# Mutating an antibody against phosphoribosyl-AMP cyclohydrolase

Target, phosphoribosyl-AMP cyclohydrolase from Pseudomonadota: MSNTHPQDWLELVHWNEQGLVNVIAQDAASGRILMVAWMNREALELTADTHVAHYWSRSRNRLWQKGEESGHRQTVRDIRLDCDGDAVLLTVEQTGGVACHTGRESCFYRRLEKGGWHVVEPVLKNPADVYGHPTKAS

Starting antibody Fv: VH: QITLKESGPTLVKPTQTLTLTCTFSGFSLATTKGEYSWIRQPPGKALEWLASIFWDDVKDYNPSLKSRLTVTKDTSKNQVVLTMTNMDPVDTATYYCARVGLTYFDYWGQGTLVTVSS VL: DIQMTQSPSSLSTSVGDRVTITCRASQDVGTALAWYQQKPGKAPKLLIYDASTLESGVASRFSGSGSGTDFTFTISSLQPEDVATYFCQQGFLTPFTFGQGTKLEIK

The predicted pose of the binder on its target:
Amino acid sequence: MSNTHPQDWLELVHWNEQGLVNVIAQDAASGRILMVAWMNREALELTADTHVAHYWSRSRNRLWQKGEESGHRQTVRDIRLDCDGDAVLLTVEQTGGVACHTGRESCFYRRLEKGGWHVVEPVLKNPADVYGHPTKAS
Amino acid sequence: QITLKESGPTLVKPTQTLTLTCTFSGFSLATTKGEYSWIRQPPGKALEWLASIFWDDVKDYNPSLKSRLTVTKDTSKNQVVLTMTNMDPVDTATYYCARVGLTYFDYWGQGTLVTVSS
Amino acid sequence: DIQMTQSPSSLSTSVGDRVTITCRASQDVGTALAWYQQKPGKAPKLLIYDASTLESGVASRFSGSGSGTDFTFTISSLQPEDVATYFCQQGFLTPFTFGQGTKLEIK
């Protein structure tokens, strides 16, 4: 633990050409997959150091602490790297029970059925009550 | 060297509010992104986690006690403060502050015994 | 809440003996399990985290194993200074919860 150089563990991660790795957030209590996002090195370091999920926004080209606007943060209880090193799994306690900007528990709320993708998850909290009025990504 | 020290009253009457302070040495709460907890241990019983506070003032409370607990941080004094309202004799315990690793507590204060009695 | 049940509640054995303490969680906690030593009037001391990782500065005679719901703590050769209460703690979900403890004594 104390003899591990920070750069050594980050070098096991297979960063893509943009310096990013995919990350999956899983709910600790239910095991449910909540969302998929991206991390750069700083996001992963901050997540490990603070135990709060940090992501990289490709559309805004910036670091993003999950829940920084809504208060619906993700407290990290486990961090794992997949066998190829190209995906990170976060096991989190999701504040507010709502991980998705649509007000749903999970961003995976559509199911493939004959005839297309159907919404199968309820809105639990009105996005306007949590985030105010939605803003466009820049 | 990181050290934590609890301070506050050792005797509280029923219904009164308990305020305990944890003072940190060996690092700065203002510049360190950490998580800190209050934990209590009634005499002869298991430890009970009460609350945590993060570096950015986010708080998490034991649901069974949430209505009675407030945790705050004063970075200018390098302190974390627990307030517990409506104390009862069953709340008699040694109260500890601790630093949270990812899923464990790696540094503990020495603890302070709080007795609730009329 | 995740309940942590330890066995045995007390144990008396001889210096040099192997000591084994078990901890069972009421639901899967992965490897988010820690072991602590507590001597009378003192704060707990972290010995093992992540089920099997030895904390820095802790003697190598201490070890831990397990995942999911069943965990084991072992002292390979009991020393006089190991007289204490030992307990487990899950850190998978808040509220974090602790085992009731195992009091270890030397005959």

The target site spans helical residues L46, D49 and T50, strand residues H54, Q65, R73, T75, V76, R77, R80, T91 and E93, and loop residues A28, A29, H51 and V52.

HC and LC mark the antibody's heavy and light chains, each numbered sequentially; unprefixed residues belong to the target. Each mutant is built on and compared with the baseline, the best design so far. All structures and binding effects here are computed predictions, not measurements.

## HC W55Y

Q: Is complex formation favoured or disfavoured by HC W55Y?

A: Strongly favoured, by prediction. The starting antibody cannot be placed reliably on the target, so the tryptophan's contacts are unknown. The new CDR-H2 tyrosine rests against target T50 and hydrogen-bonds to Q65, suggesting that a smaller ring with a hydroxyl tip suits this polar patch. This mutant becomes the baseline.

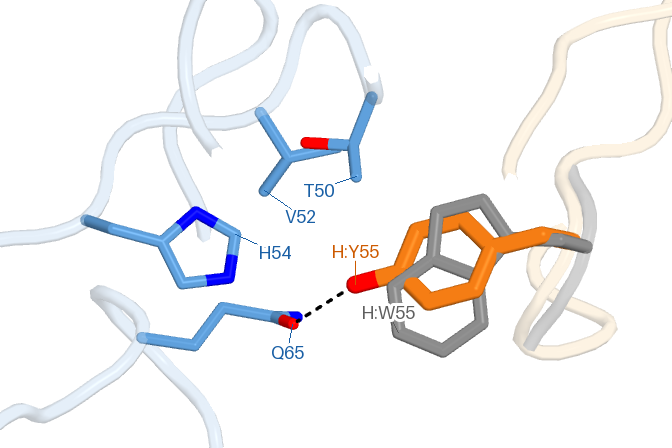
HC W55Y, with the old side chain in gray, the new in orange, and target T50, V52, H54 and Q65 in blue. These views use one predicted model apiece and draw its polar contacts as dashes; some don't hold up in repeat predictions, and the text doesn't count them.

## HC L102N + LC T94V

Q: Can HC L102N + LC T94V be regarded as beneficial for engaging the target?

A: No, the pair is predicted to be highly detrimental. In the baseline, HC L102 in CDR-H3 lies against target H51, V76 and R77, while LC T94 in CDR-L3 hydrogen-bonds to E93. The mutant has no dependable bound structure. Asparagine sacrifices hydrophobic surface and valine lacks threonine's hydroxyl, so either could be responsible.

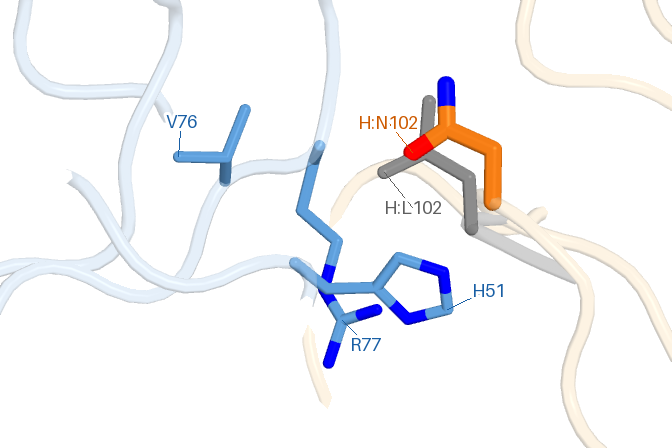
HC L102N laid onto the baseline's pose, beside target H51, V76 and R77.

## LC L93F

Q: How would you characterise the effect of LC L93F on binding?

A: Unfavourable: predicted binding suffers. This CDR-L3 leucine contacts target A28, A29 and E93. Phenylalanine keeps the alanines but loses E93, perhaps because a flat ring fits less well than a branched chain. Leucine stays.

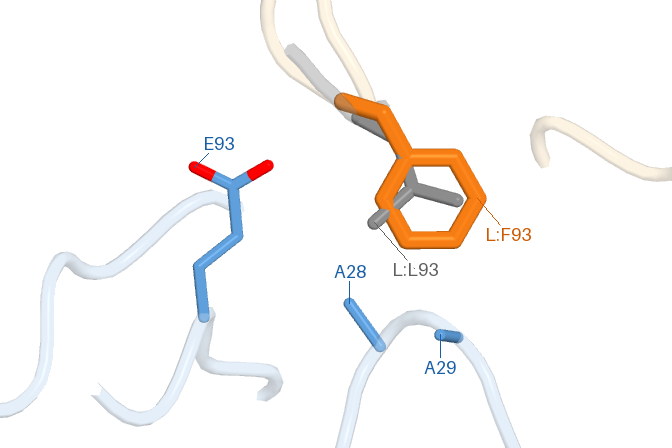
LC L93F with target A28, A29 and E93.

## LC G30Q + LC A32G

Q: Is LC G30Q + LC A32G an upgrade?

A: Yes, a predicted upgrade. Neither original CDR-L1 residue has a stable target contact. Afterwards, LC Q30 only grazes target Q26, D78, R80 and T91, and LC G32 still makes no lasting contact. This does little to explain the gain, and neither mutation can be credited alone. Both enter the baseline.

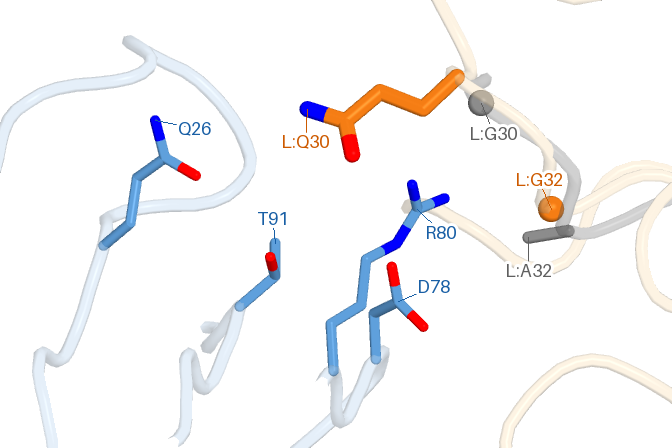
LC G30Q + LC A32G with target Q26, D78, R80 and T91.

## LC G91N + LC L93V

Q: With LC G91N + LC L93V, would the antibody hold the target more firmly?

A: No, less firmly, as modelled. In CDR-L3, LC N91 brushes target R77 as glycine does, and valine retains leucine's partners A28, A29 and E93. The losses appear in CDR-H3: HC V100 no longer packs against H51, while R77 loses its backbone hydrogen bond with HC L102 and its packing with HC T103. The pair may disturb that neighbouring loop, and is dropped.

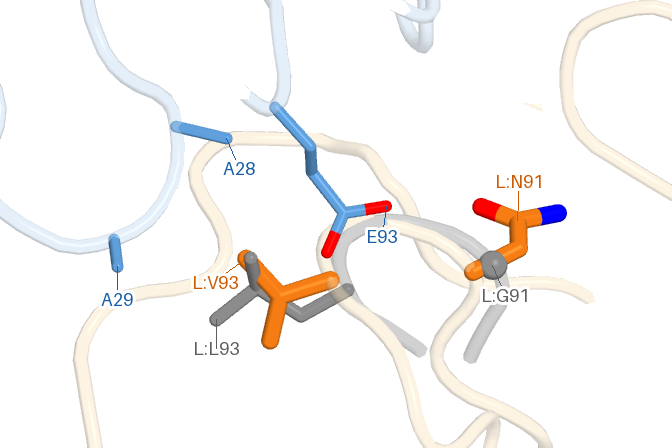
LC G91N + LC L93V with target A28, A29 and E93.

## LC F92L

Q: Does LC F92L favour or disfavour complex formation?

A: It favours formation in the model. Phenylalanine at this CDR-L3 position touches target A28 and T91, whereas leucine keeps only A28. Contacts alone do not explain the gain, though leucine may be easier to accommodate. LC F92L joins the baseline.

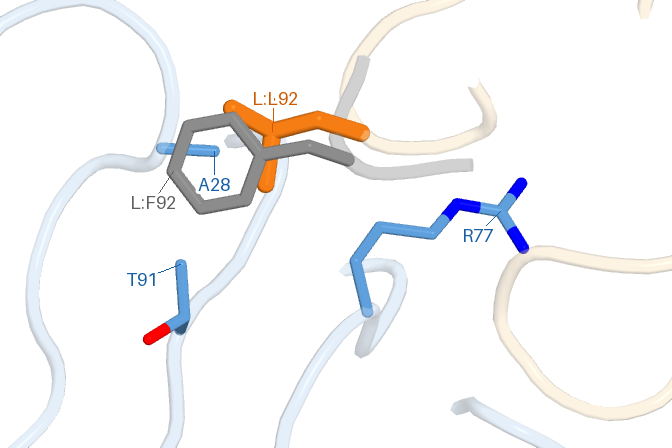
LC F92L with target A28, R77 and T91.

## HC G34H + HC G101T

Q: Does HC G34H + HC G101T benefit engagement of the target?

A: No, it is predicted to be largely inconsequential. Like the glycines they replace, HC H34 in CDR-H1 only skims target D49, and HC T101 in CDR-H3 only skims H51. Elsewhere, HC Y55 gains packing with H54 and HC L102 a backbone hydrogen bond with H51, while HC K33 loses L46. These shifts may offset one another. The baseline stands.

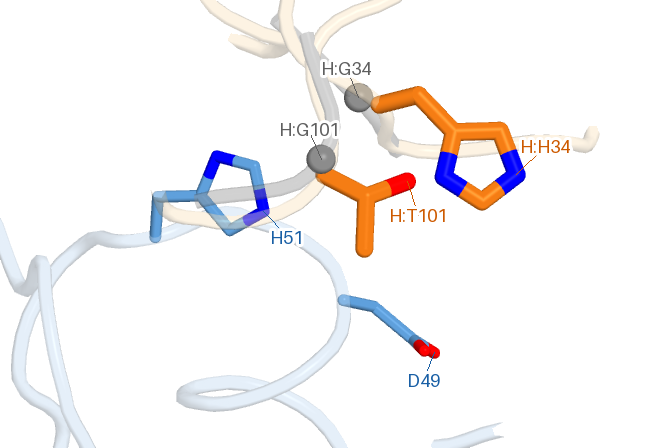
HC G34H + HC G101T with target D49 and H51.

## HC T103I + LC T31N

Q: What is the effect of HC T103I + LC T31N on binding?

A: Unfavourable: computed binding weakens. Isoleucine in CDR-H3 preserves threonine's packing against target R77, and asparagine in CDR-L1 turns a faint contact with R80 into a hydrogen bond. However, the backbone hydrogen bond of HC L102 switches from R77 to H51. A shifted CDR-H3 might cost more than the new bond provides. Neither mutation is kept.

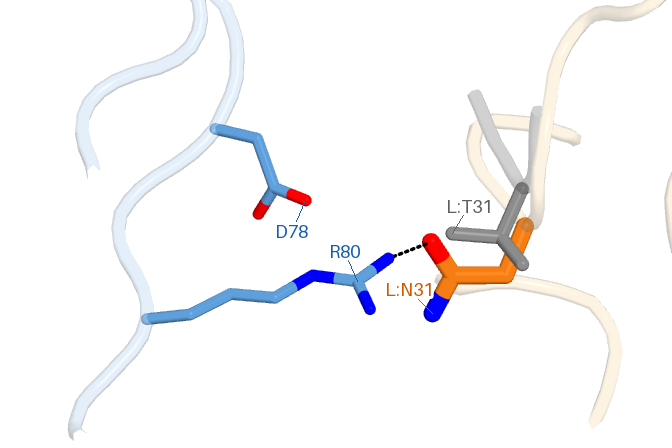
LC T31N with target D78 and R80.

## HC F54R

Q: Is HC F54R an upgrade?

A: No, a large predicted downgrade. The CDR-H2 phenylalanine sits against target V52 and T75. Arginine keeps V52 and hydrogen-bonds to T75, but brings positive charge close to R73. Also lost are the HC E35 salt bridge to R77, the HC Y55 hydrogen bond to Q65 and HC V100 packing against H51. Charge repulsion plausibly unsettles the wider interface, and phenylalanine stays.

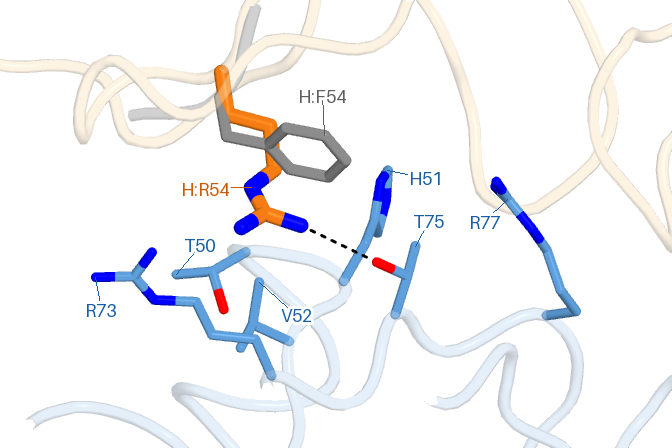
HC F54R with target T50, H51, V52, R73, T75 and R77.

## LC L92G + LC F96D

Q: Would LC L92G + LC F96D give a firmer hold on the target?

A: No, a looser hold is expected. In CDR-L3, glycine reduces leucine's packing with target A28 to a glancing touch, and aspartate replaces phenylalanine's packing against R77 with a salt bridge. R77 gains hydrogen bonds with LC T94 and the LC G91 backbone, and HC L102 reaches I79. Yet HC E35 loses its own salt bridge to R77, and LC T94 its packing with E93. The new acid may merely displace an existing partner while hydrophobic contact is sacrificed. The pair is discarded.

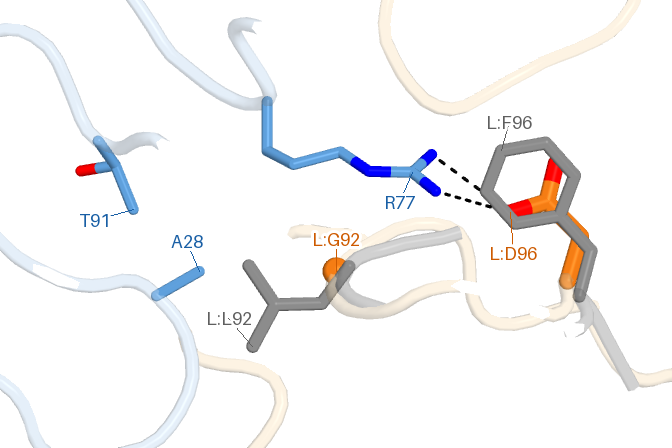
LC L92G + LC F96D with target A28, R77 and T91.

## HC K33P + HC V100G

Q: Is complex formation favoured or disfavoured by HC K33P + HC V100G?

A: Neither; predicted formation is about the same. In CDR-H1, proline keeps lysine's contact with target T50 and exchanges L46 for D49. In CDR-H3, glycine gives up most of valine's contact with H51, while HC L102 gains D78 and I79, possibly compensating. The baseline is unchanged.

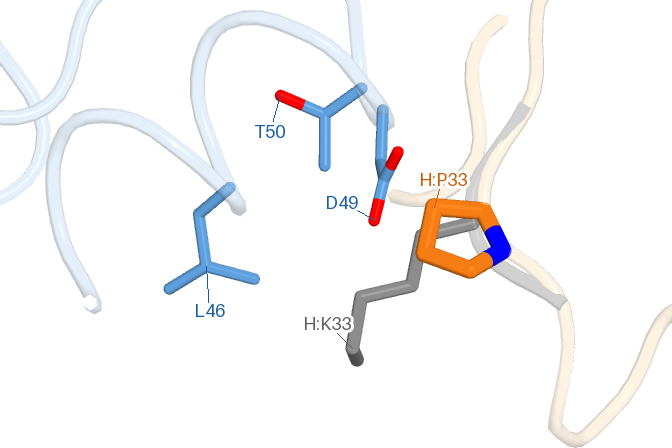
HC K33P with target L46, D49 and T50.

## LC T94Y

Q: Can LC T94Y be considered beneficial for target engagement?

A: No, it is modelled as detrimental. Threonine packs against target E93 and hydrogen-bonds to it through both backbone and side chain. Tyrosine keeps only the backbone bond and leans on R77. New backbone-mediated bonds, from LC Q30 to A28 and LC L92 to R77, apparently cannot replace a hydroxyl held at threonine's short reach. Threonine is retained.

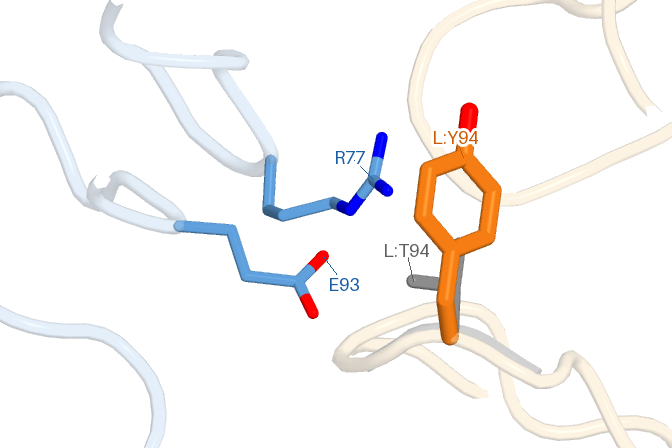
LC T94Y with target R77 and E93.

## LC Q30I + LC L93F

Q: How does LC Q30I + LC L93F affect binding?

A: Unfavourably: predicted binding declines. LC position 30 stays peripheral, trading faint contacts with target A28 and T91 for equally faint ones with D78 and R80. LC F93 again loses E93, HC D60 comes near that like-charged glutamate, and HC L102 loses V76. The earlier single mutant makes phenylalanine a likely contributor, without clearing isoleucine. Neither is adopted.

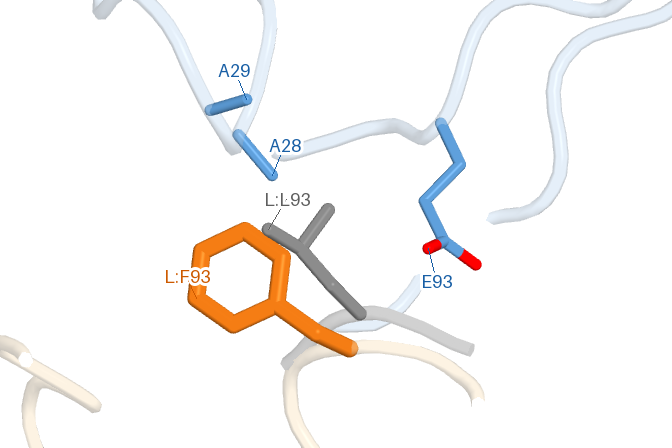
LC L93F with target A28, A29 and E93.

## HC L102F + LC G91Q

Q: Is HC L102F + LC G91Q an upgrade?

A: No, a computed downgrade. Phenylalanine keeps leucine's contacts with target H51, V76 and R77 and adds A48 and I79, while LC Q91, like glycine, hardly meets R77. Meanwhile, HC T103 loses its packing against R77. Extra bulk at either position may distort the fit around this arginine, so the baseline stands.

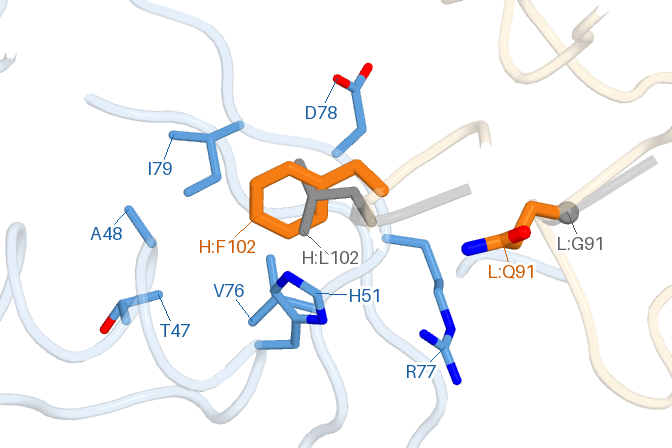
HC L102F + LC G91Q with target T47, A48, H51, V76, R77, D78 and I79.

## What the target wants from a binder

The best design carries HC W55Y + LC G30Q + LC A32G + LC F92L. It is predicted to bind far better than the start, with moderate confidence in its interface.

Final sequence: VH: QITLKESGPTLVKPTQTLTLTCTFSGFSLATTKGEYSWIRQPPGKALEWLASIFYDDVKDYNPSLKSRLTVTKDTSKNQVVLTMTNMDPVDTATYYCARVGLTYFDYWGQGTLVTVSS VL: DIQMTQSPSSLSTSVGDRVTITCRASQDVQTGLAWYQQKPGKAPKLLIYDASTLESGVASRFSGSGSGTDFTFTISSLQPEDVATYFCQQGLLTPFTFGQGTKLEIK

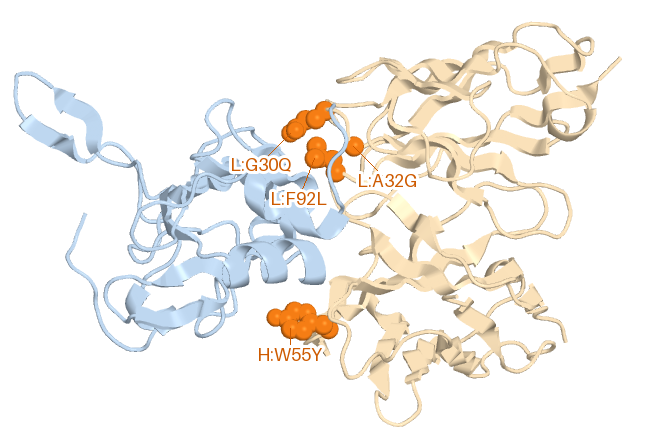
The final complex, with the target pale blue, the antibody pale orange and side chains that differ from the start as orange spheres.

In CDR-H2, the predictions favour tyrosine at HC 55 for target T50 and Q65, and an uncharged, hydrophobic ring at HC 54 for V52 and T75. Nearby R73 takes a salt bridge from HC D56 and packing from HC V58.

Around target H51 and R77, they favour the acid HC E35, with HC L102, HC T103 and LC F96 packing against the arginine. CDR-L3 does best with leucines at LC 92 and 93 against the A28 loop, and threonine's short, hydroxyl-bearing side chain at LC 94 for E93. LC Q30 and LC G32 are supported only as a pair.

The predictions argue against positive charge near target R73 and against the aromatic replacements tried at LC 93 and 94. Paired mutants also suggest caution with a second acid beside R77, enlarging LC G91 or replacing HC L102. A new contact is best judged alongside whatever it displaces.